# A minibinder for a DUF1071 domain-containing protein

The target was a DUF1071 domain-containing protein from a Candidatus Pacearchaeota archaeon.

Target sequence: MTAKKTNYFTELDRVDVTRNIEKKGKFSYLSWAYAVRELKKRHPEATWDVHEWDGIPFIKTECGFFVKVTVHIMDISMTQVHPVLDHQNKPLTAPNAFHINTSIQRCLAKAIALHGLGIHLYAGEDLPPSPPLDDTQQKKLLDLLNDRNTEVKLQKQVTDQISNGVINQGNFEKVMEHYTNT

Starting binder: SDDLREPTPAEIEAAYDELVEQLGKLSKNGKISELEQIRLGVRYWQEAQGMSESQQLEFYKIVAKELAAQ

A model of the two together, with the target as the first chain:
């Protein structure tokens, strides 16, 4: 009996990545080497392609510069298109090689997330910034973690995520559901 | 020194970053264009994707050394 395609997504989605989150301002990322390691552990045949337009691994548009990465697992391909941003996550009109390289690496990690790995880390990035949690919402989440005897290290990570806006009103319900079910 | 341990993701990323830095020096010195700097960095990165982590670390270090010698 062979596994269904949705089973592979669930398998990757269930990987606990919380101890390998990197923060840049109010955004959280997985390192590309860590994401590749976890992917290859489970799918050693997985590959990725950095798309090239006439041999060039980026494209200038009216809206800025973009990069594109496709990740292949078995017969499934997931493609991420990512803007080229500066170190403060602002769009660039004159990016250098460092900006391009950084954006490609982030694009790979997000394309891997489309297959399930760490997908919840990137929730809400494509929307206007959601307001931070109010005091009632913060208390509910922190009380939930305390009631479940959650590890002190994880409680600190969540507190940091509340403070930097990674956990916000836009994703609060999903975050509560996550910790309720673990 | 003799390193028999498995590399960390941070070590692999640092080795690749060193390779990219050497490409940047070649571009600054006019030996390659900025576009070629970007294209070569991507192509080395994609070439390494089929290697084990230990092989990737060694590959990036070797390429960085060869680029530095130019």
């Amino acid at each position: 009996m062979t596994a269904k395609k949705t089973n592979y997504f669930t398998e990757l989605d269930r990987v606990d990545v919380t101890r390998n989150i990197e923060k840049k301002g109010k955004f959280s990322y997985l390192s590309w080497a860590y994401a590749v390691r976890e992917l290859k552990k489970r799918h050693p045949e997985a590959t990725w392609d950095v798309h090239e337009w006439d041999g060039i691994p980026f494209i200038k548009t009216e809206c800025g510069f973009f990069v594109k990465v496709t990740v292949h697992i078995m017969d499934i391909s997931m493609t991420q298109v990512h803007p080229v941003l500066d170190h403060q996550n602002k769009p660039l009109t004159a990016p250098n090689a460092f900006h391009i390289n950084t954006s490609i690496q982030r694009c790979l990690a997000k394309a891997i997330a489309l297959h399930g790995l760490g997908i919840h880390l990137y929730a809400g990035e494509d929307l206007p910034p959601s307001p931070p949690l109010d005091d009632t919402q913060q208390k509910k989440l922190l009380d939930l973690l305390n009631d479940r005897n959650t590890e002190v290290k994880l409680q600190k990570q969540v507190t940091d995520q509340i403070s930097n806006g990674v956990i916000n009103q836009g994703n609060f319900e999903k975050v509560m559901e996550h910790y309720t079910n673990t | 020194s003799d390193d028999l341990r498995e590399p960390t993701p941070a070590e692999i990323e640092a080795a690749y970053d060193e390779l990219v830095e050497q490409l940047g020096k070649l571009s600054k010195n006019g030996k390659i264009s900025e576009l070629e700097q970007i294209r070569l960095g991507v192509r080395y990165w994609q070439e390494a994707q089929g290697m084990s982590e230990s092989q990737q670390l060694e590959f990036y270090k070797i390429v960085a050394k060869e680029l530095a010698a130019q």

All structures and binding outcomes here were predicted, with no experimental measurements behind them.

## Step 1

P9M + I12F + R39W + E53V was predicted to make the binder far less potent than the template (the best design so far, here the starting one). Binder P9 and I12 had packed against target A33, R39 had hydrogen-bonded to target G55's backbone, and E53 had formed a salt bridge with target R37. Valine could not keep that charge pair, but without a reliable pose no single cause was identifiable.

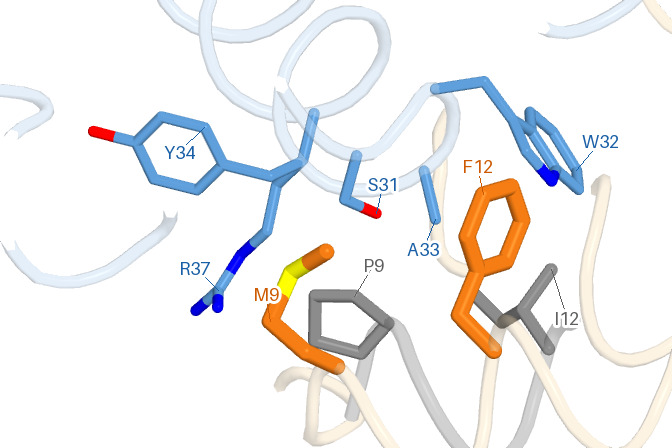
P9M and I12F near target A33, Y34 and R37, with old side chains gray, new ones orange and target residues blue. These views use one predicted model apiece and draw its polar contacts as dashes; the text counts only contacts that most of the models share.

## Step 2

When E34L + R39H + W45A + Y60I was introduced, predicted binding weakened sharply. Binder W45, in the second helix, had nestled among target W32, V50, I104, Q105 and L108, whereas E34 and Y60 only grazed the target. Alanine probably left that largely hydrophobic pocket empty, although the variant could not be placed with confidence.

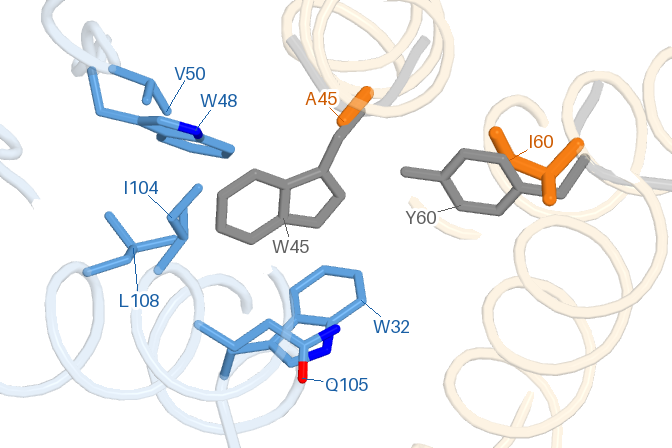
W45A and Y60I overlaid on the template's pose, near target W32, I104 and L108.

## Step 3

The replacements P7Q + I12F + E34N + V42M brought a large decline in computed binding. Binder Q7 kept its backbone hydrogen bond to target R37, and N34 gained one to target P95's backbone. However, F12 largely lost its hold on target A33, and M42 traded target P57 for I104. The bulkier residues may have fitted poorly.

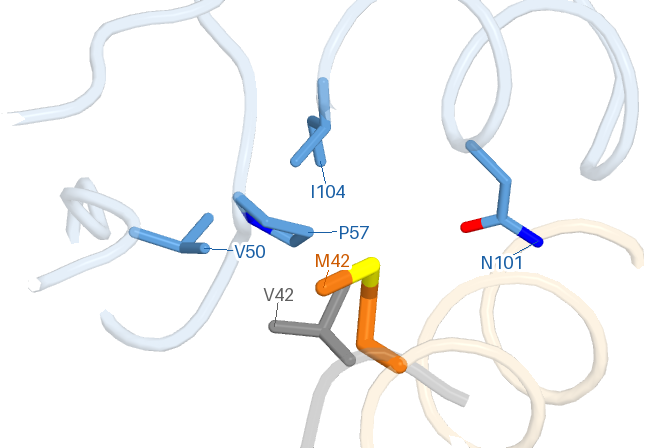
V42M beside target V50, P57 and I104.

## Step 4

E13L rendered the binder less potent in the prediction. In the first helix, the glutamate had hydrogen-bonded to target S31 and the backbone of W32 and A33. Leucine kept only the packing against W32 and A33. Those bonds were apparently worth more than relief from the nearby negative charge of target E22.

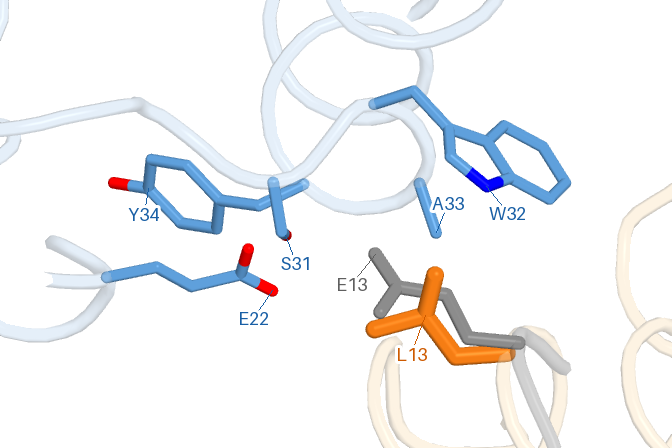
E13L beside target E22, S31, W32 and A33.

## Step 5

With Y16Q + W45F + A48G + Y60F, modelled binding was greatly weakened. Binder Q16 still lay against target W32 and added a hydrogen bond to Q105. Binder F45 stayed in the pocket, gaining target W48 but losing V50 and Q105, while G48 and F60 made no lasting contact. These shifts hardly explained so large a drop; glycine may have destabilized the second helix.

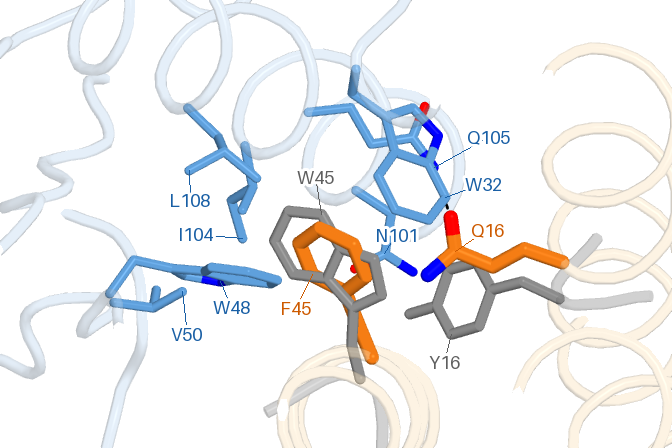
W45F and Y16Q among target W32, W48, I104 and Q105.

## Step 6

The replacement Q49R gave a predicted improvement, and the variant became the template. Arginine preserved the glutamine's hydrogen bonds to target K40 and W48 and its packing against W48. It added a hydrogen bond to target T47 and a salt bridge to target D49. A long, positive side chain evidently suited this strand and its exposed acid.

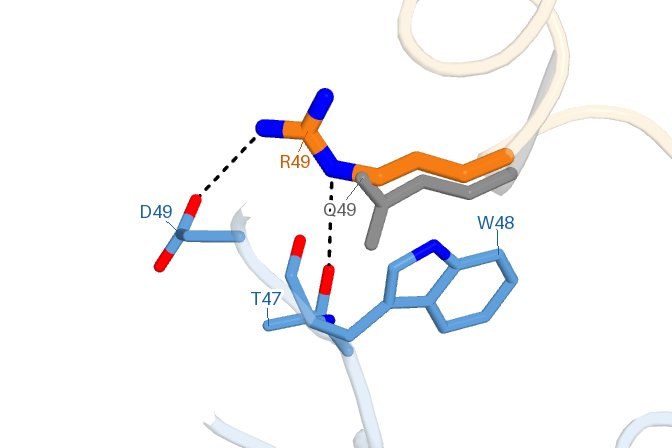
Q49R beside target T47, W48 and D49.

## Step 7

P7R + I38M + R39Q + R49E left the binder far less potent by prediction, and the template stood. No dependable pose emerged. Binder I38 had rested on target P57, F58, A97 and I100, and methionine may have fitted less snugly. Glutamate at binder position 49 would also be expected to repel target D49.

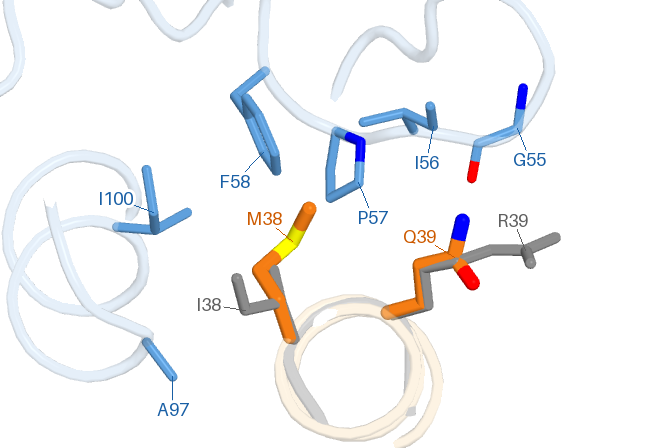
I38M and R39Q overlaid on the template's pose, near target G55, P57, F58 and I100.

## Step 8

When I12Y + V42F + E53T + Y60N entered the template, computed binding fell steeply and the pose became uncertain. Rings may have crowded the places where binder I12 had met target W32 and A33, and V42 had met target V50 and P57. Threonine also removed the charge paired with target R37.

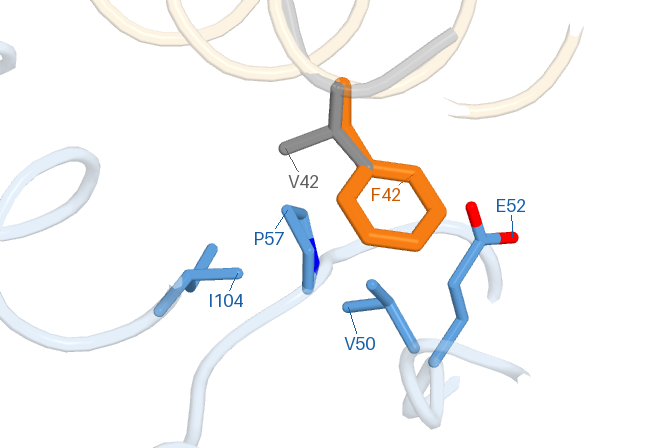
V42F overlaid on the template's pose, near target V50 and P57.

## Step 9

The next change, P7A + W45K + G50F + E53L, produced a large predicted decline, with no trustworthy pose. Lysine would bring a charge into the pocket around target I104 and L108, and leucine could not pair with target R37. Binder G50 had only brushed target K40, possibly leaving little room for a ring.

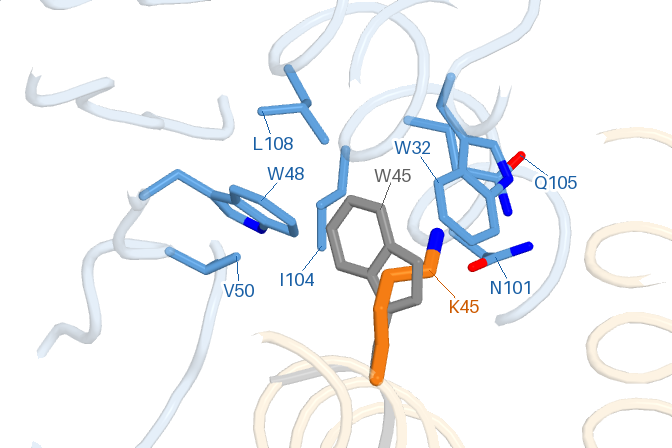
W45K overlaid on the template's pose, near target W32, I104 and L108.

## Step 10

V42T + W45F + Y60F + I62E was predicted to make the binder more potent, and all four replacements were carried forward. Binder T42, similar in shape to valine, stayed against target V50 and P57. F45 exchanged target V50 for W48 and kept the other pocket contacts. F60 skimmed target W32, and E62 had no stable partner.

Elsewhere, binder R43 gained a salt bridge to target E52, while R49 lost its bond to target T47. No replacement could be credited alone, but the return of W45F and Y60F showed that this pair need not cause a drop like that of step 5.

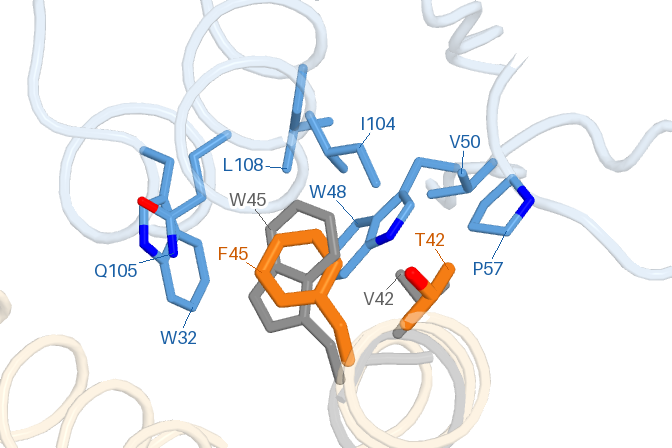
W45F and V42T among target W32, W48, V50, P57 and I104.

## Step 11

When G41N was introduced alone, predicted binding was much weakened, and the template was retained. The glycine, in the binder's second helix, had made no persistent target contact. A side chain may have been hard to accommodate in this background, but the unreliable pose left the cause open.

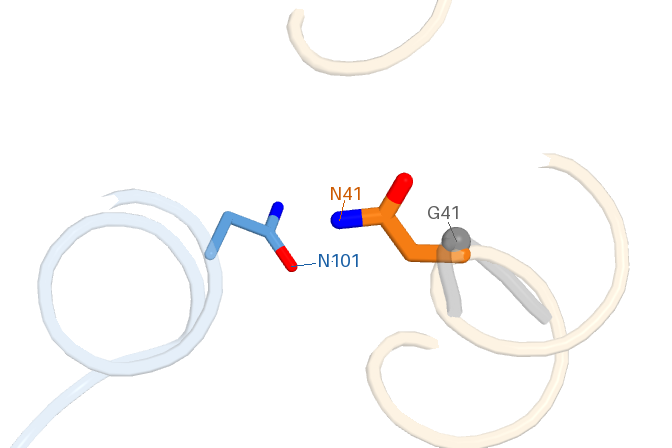
G41N overlaid on the template's pose, near target N101.

## Step 12

The combination I38Y + R39M + R49F + G50W led to a steep decline in modelled binding, again without a credible pose. Phenylalanine gave up the salt bridge to target D49, and methionine lacked the polar tip of binder R39, which had bonded to target G55. Tyrosine may have been too large for the patch around target P57 and I100.

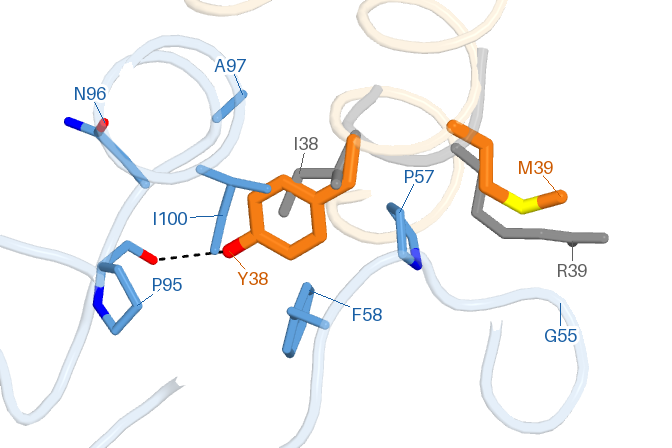
I38Y and R39M overlaid on the template's pose, near target G55, P57, A97 and I100.

## Step 13

Y16H + Q37M + G41N + Q56M raised the binder's predicted potency, and this variant became the template. Binder H16 hydrogen-bonded to target Q105, which tyrosine had only grazed, and N41 bonded to target N101. M37 extended its packing from target A97 to F98, a residue that binder V20 now also reached. M56 settled against target W32, where glutamine had merely brushed W48. The salt bridge from binder R43 disappeared.

G41N had fared badly alone, so its effect apparently depended on the accompanying replacements.

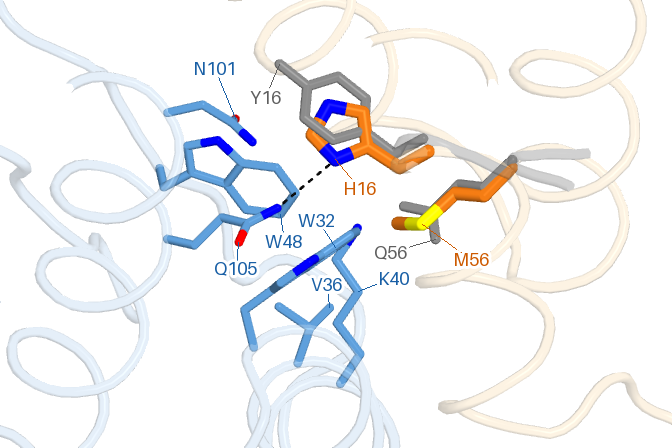
Y16H and Q56M near target W32, W48 and Q105.

## Step 14

With M37H in the template, computed binding was essentially unchanged, and methionine was kept. Histidine covered target A97 and F98 as methionine had, suggesting that this position tolerated either shape. The bond between binder N41 and target N101 vanished without evident cost.

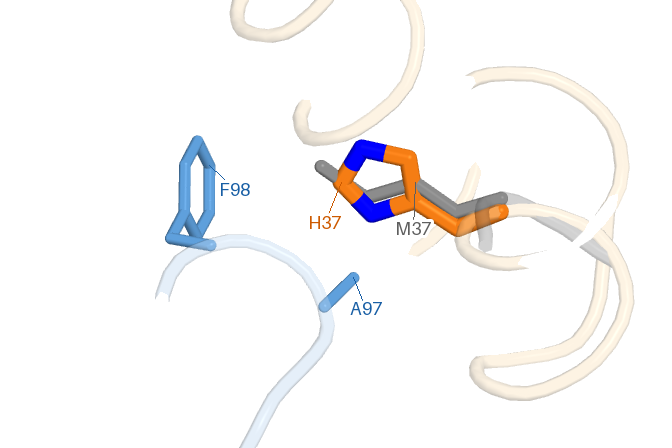
M37H beside target A97 and F98.

## Step 15

The replacement F45L resulted in a predicted decline and was not kept. Leucine still touched target W32 and W48 but no longer reached I104, Q105 or L108. Binder I12 and M56 also lost contact with target W32. Hydrophobicity alone seemed insufficient; the pocket probably needed the reach of an aromatic ring.

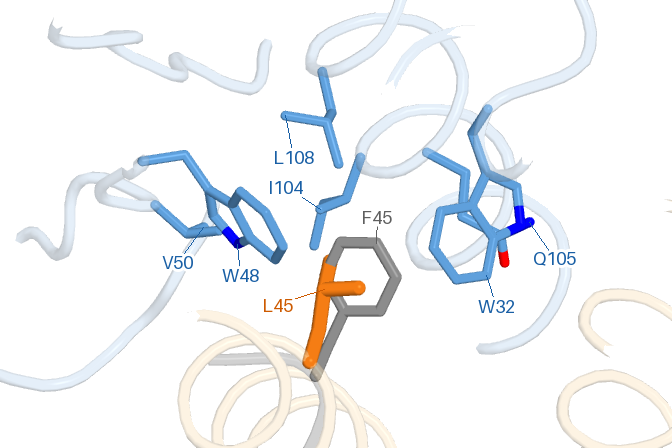
F45L among target W32, W48, I104, Q105 and L108.

## The final design and the target's preferences

The best design came from step 13 and carried Y16H + Q37M + G41N + V42T + W45F + Q49R + Q56M + Y60F + I62E. It had a confidently modelled interface and was predicted to bind far better than the starting design.

Final binder: SDDLREPTPAEIEAAHDELVEQLGKLSKNGKISELEMIRLNTRYFQEARGMSESQMLEFFKEVAKELAAQ

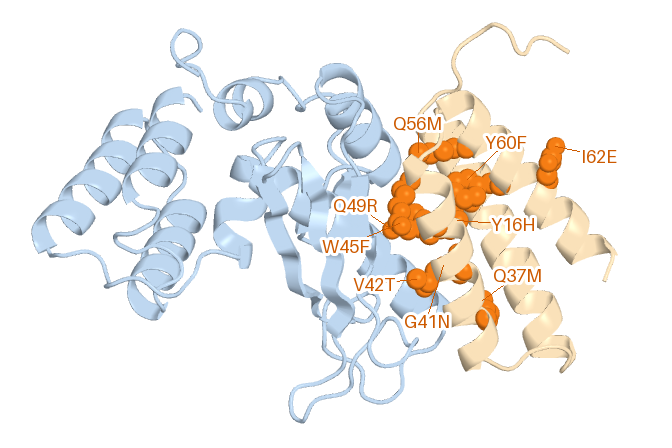
The final complex, with the target pale blue, the binder pale orange and side chains that differ from the start as orange spheres.

The predictions favored an aromatic residue at binder position 45, reaching from target W32 to I104 and L108. They also favored arginine at 49, facing target D49, and glutamate at 13, bonding with target S31 through A33. Single replacements supported each of these choices.

Evidence elsewhere came mostly from combinations. The better designs kept isoleucine at binder positions 12 and 38, a small branched residue at 42, R39 toward target G55, and E53 opposite target R37. Methionine or histidine served at binder position 37. Binder H16 and N41, bonding with target Q105 and N101, and M56, against target W32, were favored as part of a set.

The predictions argued against a non-aromatic residue at binder position 45, leucine at 13, and G41N on its own. Less certainly, they disfavored extra bulk at 12, 38, 42 or 50, and loss of the charges at 49 and 53.